Scientist: The target is the amino-acid N-acetyltransferase from Acetobacteroides, or possibly one domain of it.

Target sequence: MNISIDPVRPESIEEVKSLLAANNLPTADISDDAVLLFEARQSNEQVGTIGLEKYDGAGLIRSLAVKDGLKGLGIGEKLVNHLLDYCASEQVTELYLLTTTTEKYFEKFGFQQISRDMVSEEIRQTREFKDICPCSAVVMHKPL

Starting nanobody, numbered sequentially along the chain: EVQLVESGGGLVQAGGSLRLSCVASGIKIGNSIKAWYRQPPGNERDWVATIQRDLKVYADSVKGRFTVSRDNAKNTLYLQMNSLEPEDTATYYCWDQKYEIWGQGTLVTVSS

Folding the sequences together gives this model.
Amino acid sequence: MNISIDPVRPESIEEVKSLLAANNLPTADISDDAVLLFEARQSNEQVGTIGLEKYDGAGLIRSLAVKDGLKGLGIGEKLVNHLLDYCASEQVTELYLLTTTTEKYFEKFGFQQISRDMVSEEIRQTREFKDICPCSAVVMHKPL
Amino acid sequence: EVQLVESGGGLVQAGGSLRLSCVASGIKIGNSIKAWYRQPPGNERDWVATIQRDLKVYADSVKGRFTVSRDNAKNTLYLQMNSLEPEDTATYYCWDQKYEIWGQGTLVTVSS
């Protein structure tokens, strides 16, 4: 079965919001200028999403979700690797993400936990970073 | 009030080049996410390229041949199309994610 990963189609935006909501992820800023979303499709069915906010040479990964019933099949890994490949080719030099429960998952992609003091000021000013409770979220970082 | 207007389409021989323009009015083009799509005759609309700030993403079918860019001073989005082939024949549309608005389209016909 082939999985294609492309930027979210204009007609798929409501479908993306439903998938994010089903995974308890924010949807209010999906149309924000800062967020580039990708969707994974299998046989024309949306099966996952991942998002990128880019700021100068840094990126913030967000909105990673896989459709219920399809987790554990490597879809999330394909989404993350797709984004890593694009970022490397576009001269992004570092990536960040915030997570409460999945830090071990991202370690296999080369992310490491860092203190919030080590985060660039531009990333600290993002809505994603400012809206997450500092006590509950871990900052993960990967140099590229 | 808010409009995107494409231009630059036409008839071109295979192997040739065209540069499409998408001029925005009523808004500043800025750093918001913008994209080019194309609709081949009798087919569905296909994604071509997306630009957000300085990040540029391309469909596999156009990588290395097409380049998306923007000029904020002219409030214009561009698509440079090189090494054109007959399968590139389509109506090309620009799209702005922030305002969820499409341009009217500009027809590109690539002859053999």

Colleague: All structures and outcomes here are computed predictions, untested by experiment.

Scientist: What happens with isoleucine in place of the binder's Ser32 and tyrosine in place of Val57?

Colleague: That design ranks worse than the start and has no reliable pose. Ser32 in CDR1 lay against target Asp33, and Val57 in CDR2 against target Pro7, Phe38 and Tyr86. Tyrosine may crowd that patch, or isoleucine may suit the acidic neighbor poorly.

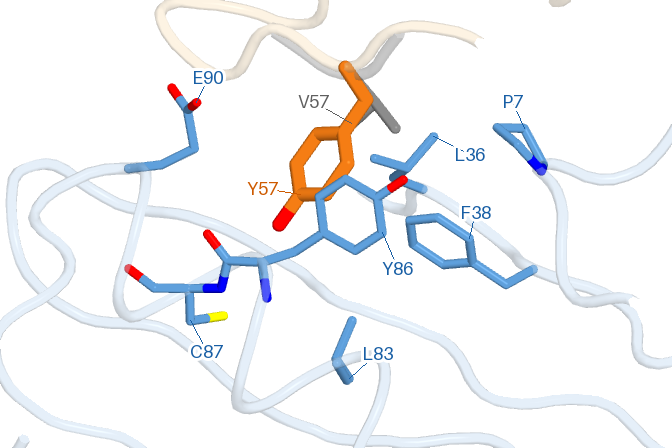
Tyrosine in place of Val57, overlaid on the earlier pose near target Pro7, Phe38 and Tyr86, with the old side chain gray, the new orange and the target blue. Each close-up shows one of several predicted models, with close polar atoms joined by dashes; the text follows the consensus of the predictions, so the two can differ.

Scientist: And lysine in place of Gln52, tyrosine in place of Arg53 and asparagine in place of Lys98?

Colleague: This also ranks worse than the start. Gln52 hydrogen-bonded to the backbone of target Ala34, while Arg53 and Lys98 only grazed the target. With the new pose uncertain, the cause is unclear.

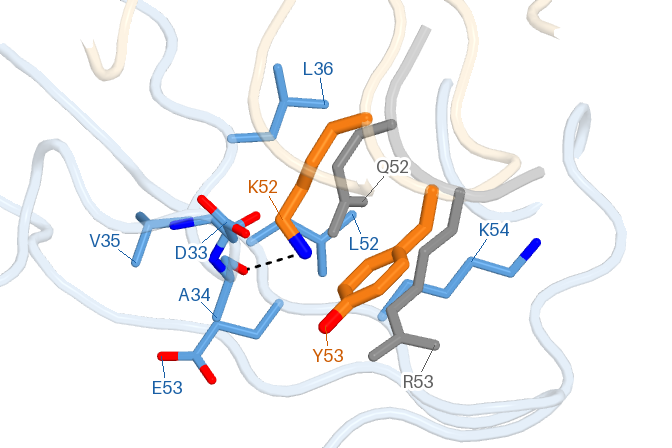
Lysine in place of Gln52 and tyrosine in place of Arg53, near target Asp33, Ala34 and Lys54.

Scientist: What about just serine in place of Asn31?

Colleague: It ranks worse, so the start remains the running best. Asn31 merely brushed target Asp33, which hardly explains why the model now struggles to place the binder.

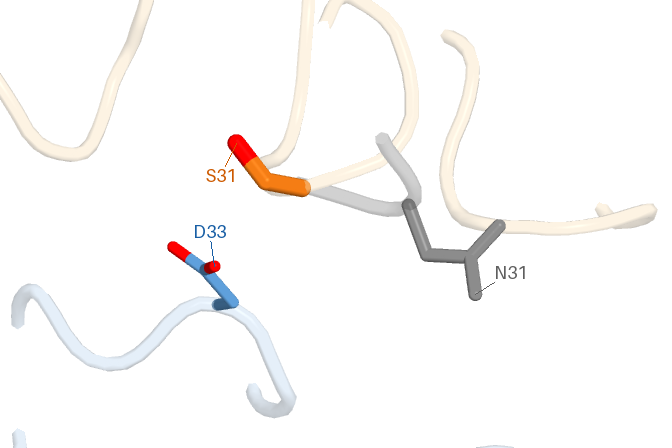
Serine in place of Asn31, overlaid on the earlier pose beside target Asp33.

Scientist: Suppose we have asparagine in place of Gln52, threonine in place of Lys56 and histidine in place of Tyr99?

Colleague: The design ranks better and becomes the running best. Position 52 trades its hydrogen bond to target Ala34 for packing against Leu36. Lys56 skimmed target Glu90, whereas Thr56 makes a backbone hydrogen bond to target Tyr86. Position 99 has no lasting contact either way. Shorter side chains may seat CDR2 better, but no substitution can be credited alone.

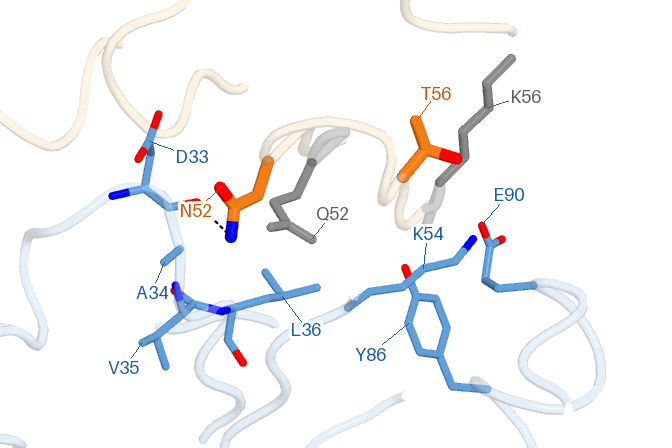
Asparagine in place of Gln52 and threonine in place of Lys56, near target Ala34, Leu36, Tyr86 and Glu90.

Scientist: On that design, what does tyrosine in place of Arg53 do?

Colleague: It ranks far worse. Arg53 rested against target Ala34, and with tyrosine no dependable pose emerges. A rigid, neutral ring may be a poor substitute for a long, positive side chain beside this acidic target loop.

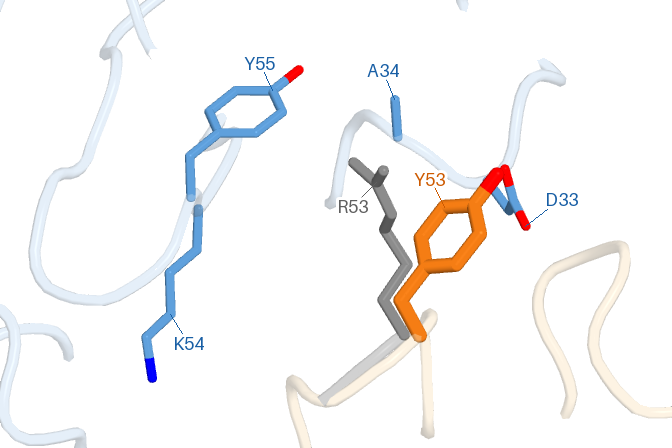
Tyrosine in place of Arg53, overlaid on the earlier pose near target Asp33, Ala34, Lys54 and Tyr55.

Scientist: How does methionine in place of Gln97 fare?

Colleague: Far better, and it is carried forward. In CDR3, Gln97 contacted target Ile13, and methionine extends that to Val8, Ile30 and Ser31. A flexible nonpolar chain probably suits this largely hydrophobic spot. The binder's Arg53 also gains backbone hydrogen bonds with target Asp33, although Asp54 loses its salt bridge to target Lys54.

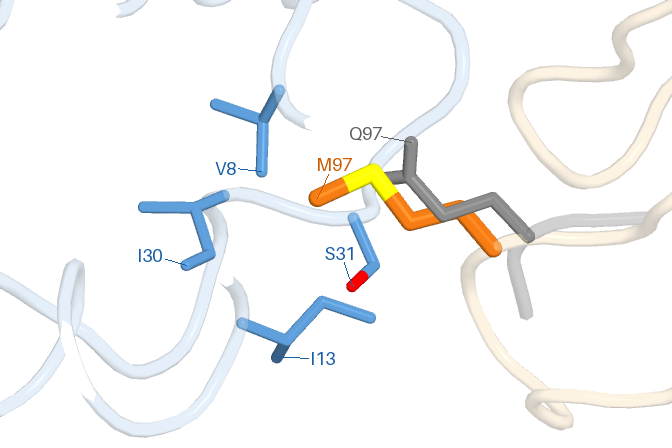
Methionine in place of Gln97, with target Val8, Ile13, Ile30 and Ser31.

Scientist: What about asparagine in place of Arg53?

Colleague: That ranks far worse than the running best. Arginine lay along target Asp33, Ala34 and Tyr55 and hydrogen-bonded to Asp33 and the Lys54 backbone. Asparagine only grazes target Lys54, even though the binder's Asp54 recovers its salt bridge. As with tyrosine, arginine's reach and charge seem to be missed.

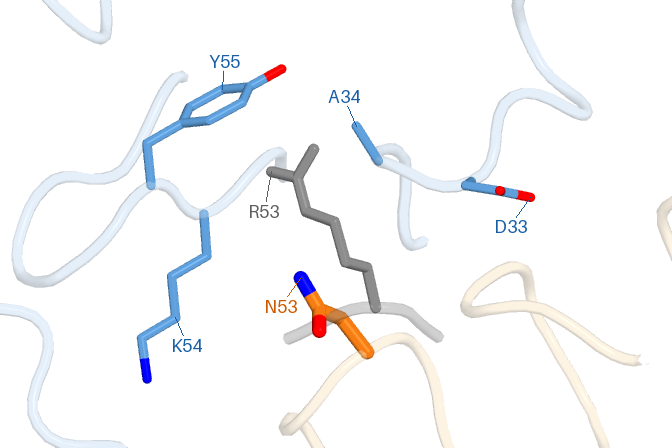
Asparagine in place of Arg53, with target Asp33, Ala34, Lys54 and Tyr55.

Scientist: And aspartate in place of Gly30?

Colleague: The ranking is far worse. Glycine lightly touched target Asp33, aspartate holds no contact, and the binder's Asn52 loses a hydrogen bond to the target Val35 backbone. Repulsion from Asp33 could be responsible, or CDR1 may need glycine's flexibility.

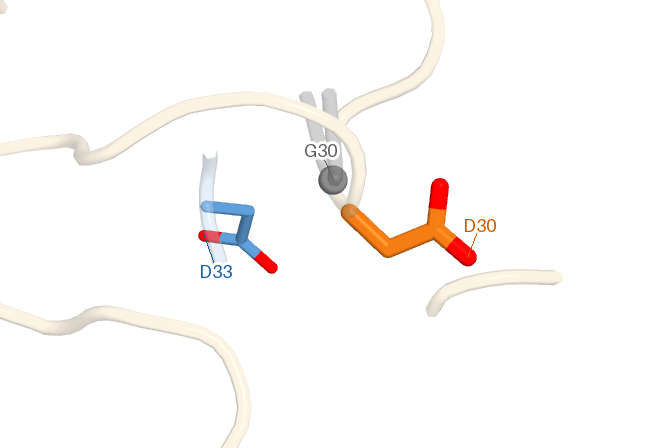
Aspartate in place of Gly30, near target Asp33.

Scientist: What comes of serine in place of Asn31 together with threonine in place of Ile33?

Colleague: This design ranks far better and is the new running best. Ile33 only skirted the target loop, whereas Thr33 hydrogen-bonds to the backbone of target Val35. The binder's Ser31 still just brushes target Asp33. The Asp54 salt bridge returns, while Arg53 gives up its hydrogen bonds with target Asp33. Serine alone ranked worse earlier, which points toward threonine, but that was on a different background.

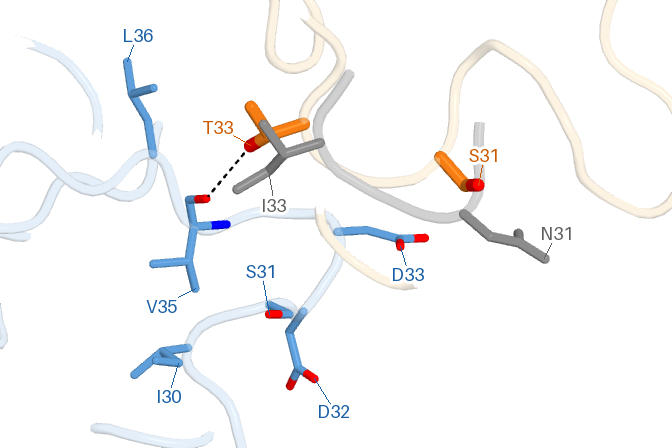
Threonine in place of Ile33 and serine in place of Asn31, beside target Ser31, Asp33 and Val35.

Scientist: How about lysine in place of Arg53, glutamine in place of Leu55 and serine in place of Thr56?

Colleague: Together they rank far worse. Lys53 moves from target Ala34 to Asp33, gaining backbone hydrogen bonds. But Leu55 nestled among target Leu36, Leu52, Lys54, Tyr86 and Glu90, and glutamine keeps only Leu36 and Lys54. Ser56 lacks threonine's hydrogen bond to target Tyr86, and the salt bridge goes. Poorer hydrophobic packing is one plausible cause.

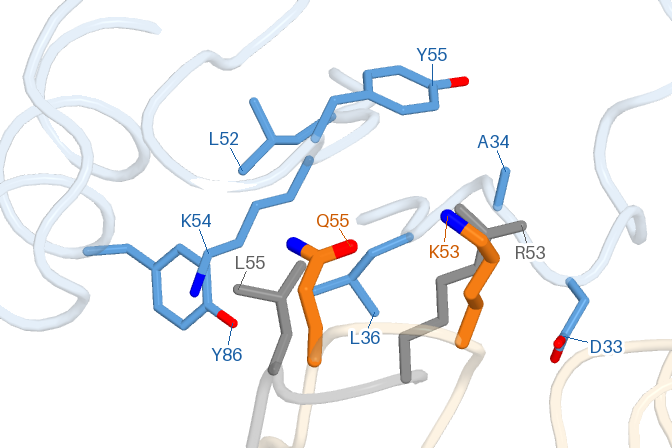
Glutamine in place of Leu55 and lysine in place of Arg53, near target Asp33, Leu36, Leu52 and Tyr86.

Scientist: And histidine in place of Asn52, with asparagine in place of His99?

Colleague: The pair ranks worse than the running best. Asn52 hydrogen-bonded to the backbones of target Asp33 and Val35. Histidine lies along that loop but keeps only the Asp33 bond, and the binder's Thr33 loses its Val35 bond too. Position 99 remains without a steady contact, so the bulkier ring is the likelier cause.

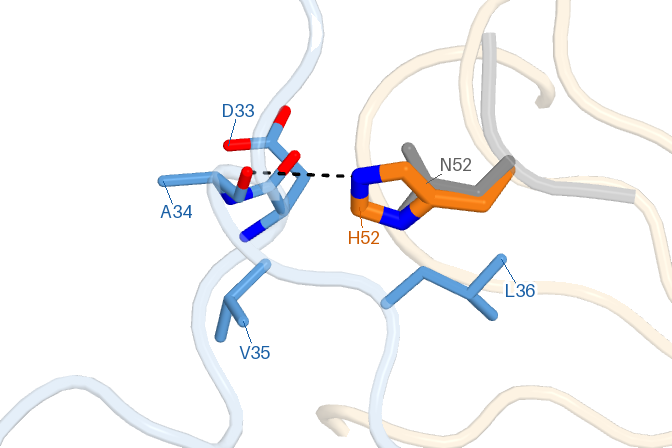
Histidine in place of Asn52, against target Asp33, Ala34, Val35 and Leu36.

Scientist: What does valine in place of Thr33 do?

Colleague: It ranks about the same, and threonine stays. Valine has a similar shape but no hydroxyl, so the hydrogen bond to target Val35 disappears. The salt bridge goes as well, while the binder's Ser32 gains a bond to the target Ser31 backbone. Being smaller than isoleucine may matter more here than hydrogen bonding.

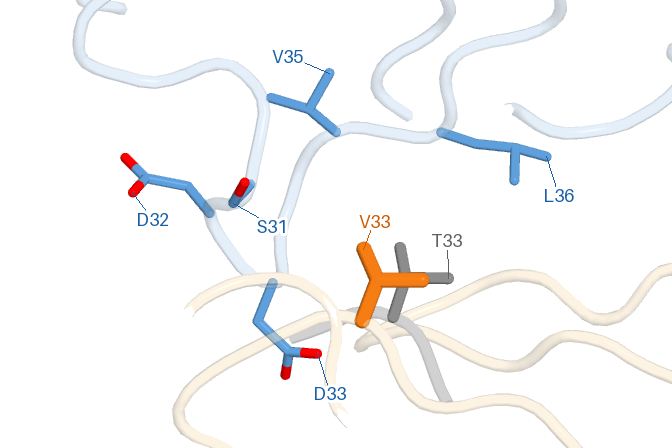
Valine in place of Thr33, near target Ser31, Asp32, Asp33 and Val35.

Scientist: What about tyrosine in place of Asp54 and glutamine in place of Leu55?

Colleague: Here the design ranks far worse. Tyrosine leans on target Lys54 and Tyr55 but cannot form aspartate's salt bridge. Glutamine hydrogen-bonds to target Tyr86 yet loses leucine's contacts with Leu52 and Glu90. The binder's Trp47 and Thr50 also slip off target Asp6 and Pro7, respectively. Either substitution could be responsible.

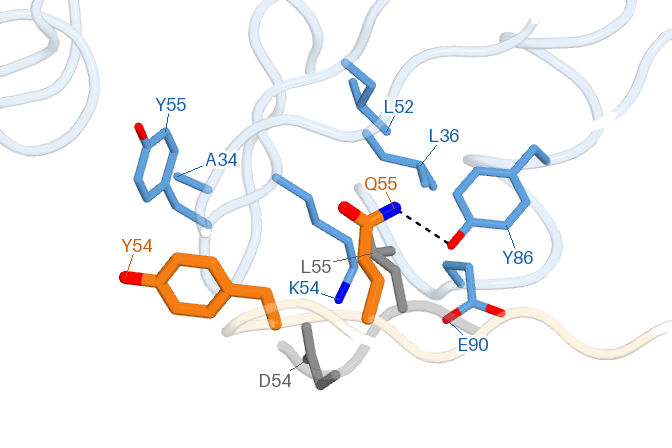
Glutamine in place of Leu55 and tyrosine in place of Asp54, near target Leu52, Lys54, Tyr55 and Tyr86.

Scientist: And isoleucine in place of Ser31, aspartate in place of Ser32 and glycine in place of Leu55?

Colleague: It ranks far worse, with no trustworthy pose. The binder's Ser31 grazed target Asp33, and Ser32 made a backbone hydrogen bond to it. Aspartate would bring like charges together there, and glycine removes leucine's whole side chain from its patch, so both are suspects.

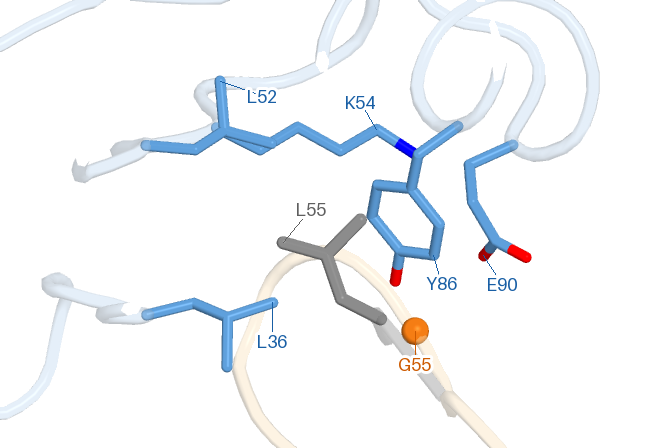
Glycine in place of Leu55, overlaid on the earlier pose near target Leu36, Leu52, Lys54, Tyr86 and Glu90.

Scientist: How does tyrosine do in place of each of Asn52, Asp54 and Trp95?

Colleague: Far worse than the running best, and the pose is uncertain. At stake are Asn52's bonds to the target backbone, Asp54's salt bridge and Trp95's packing against target Pro10 and Ile13. Their effects cannot be separated.

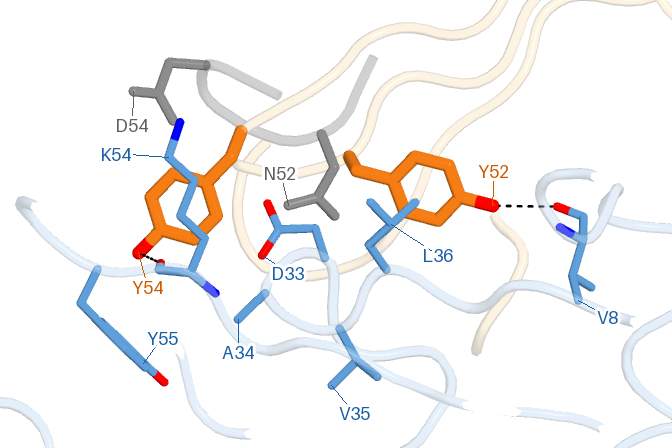
Tyrosine in place of Asn52 and Asp54, near target Asp33, Val35, Leu36 and Lys54.

Scientist: What about methionine in place of Arg53, tyrosine in place of Leu55 and alanine in place of Glu100?

Colleague: That ranks far worse, again without a convincing pose. Glu100 contacted target Ile13 but sat near the like-charged Glu14. Any relief from alanine may be outweighed by losing arginine beside target Ala34 or forcing a ring into leucine's site.

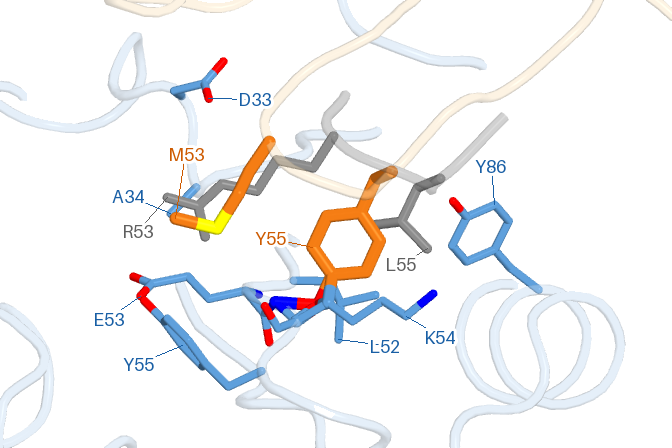
Tyrosine in place of Leu55 and methionine in place of Arg53, overlaid on the earlier pose near target Ala34, Leu52 and Tyr86.

Scientist: Which design is best overall?

Colleague: The one carrying Ser31, Thr33, Asn52, Thr56, Met97 and His99. It ranks far better than the start, and its interface is predicted with confidence.

Final sequence: EVQLVESGGGLVQAGGSLRLSCVASGIKIGSSTKAWYRQPPGNERDWVATINRDLTVYADSVKGRFTVSRDNAKNTLYLQMNSLEPEDTATYYCWDMKHEIWGQGTLVTVSS

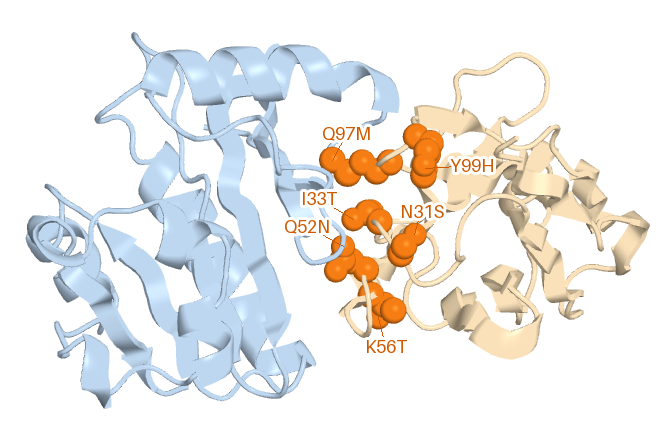
The final complex, with the target pale blue, the binder pale orange and side chains that differ from the start as orange spheres.

Scientist: So what does this target want from a binder?

Colleague: The predictions favor nonpolar packing on either side of a polar loop contact. The binder's Leu55 and Val57 cover the patch around target Leu36, Phe38, Leu52 and Tyr86. Trp95 and Met97 meet target Ile13, with methionine giving the clearest single gain, while Tyr37, Trp47 and Trp102 cover target Pro7 and Pro10.

Along the target loop from Asp33 to Val35, they favor compact binder residues: Ser32, threonine or valine at 33, and Asn52. Arg53 is worth keeping, and Thr56 supplies a backbone bond to target Tyr86. Asp54 pairs with target Lys54, though that salt bridge appears dispensable.

They argue against acidic residues near target Asp33, rings at binder positions 52 and 53, and a short side chain at 53. Every design replacing Leu55 also ranks far worse, although always alongside other substitutions.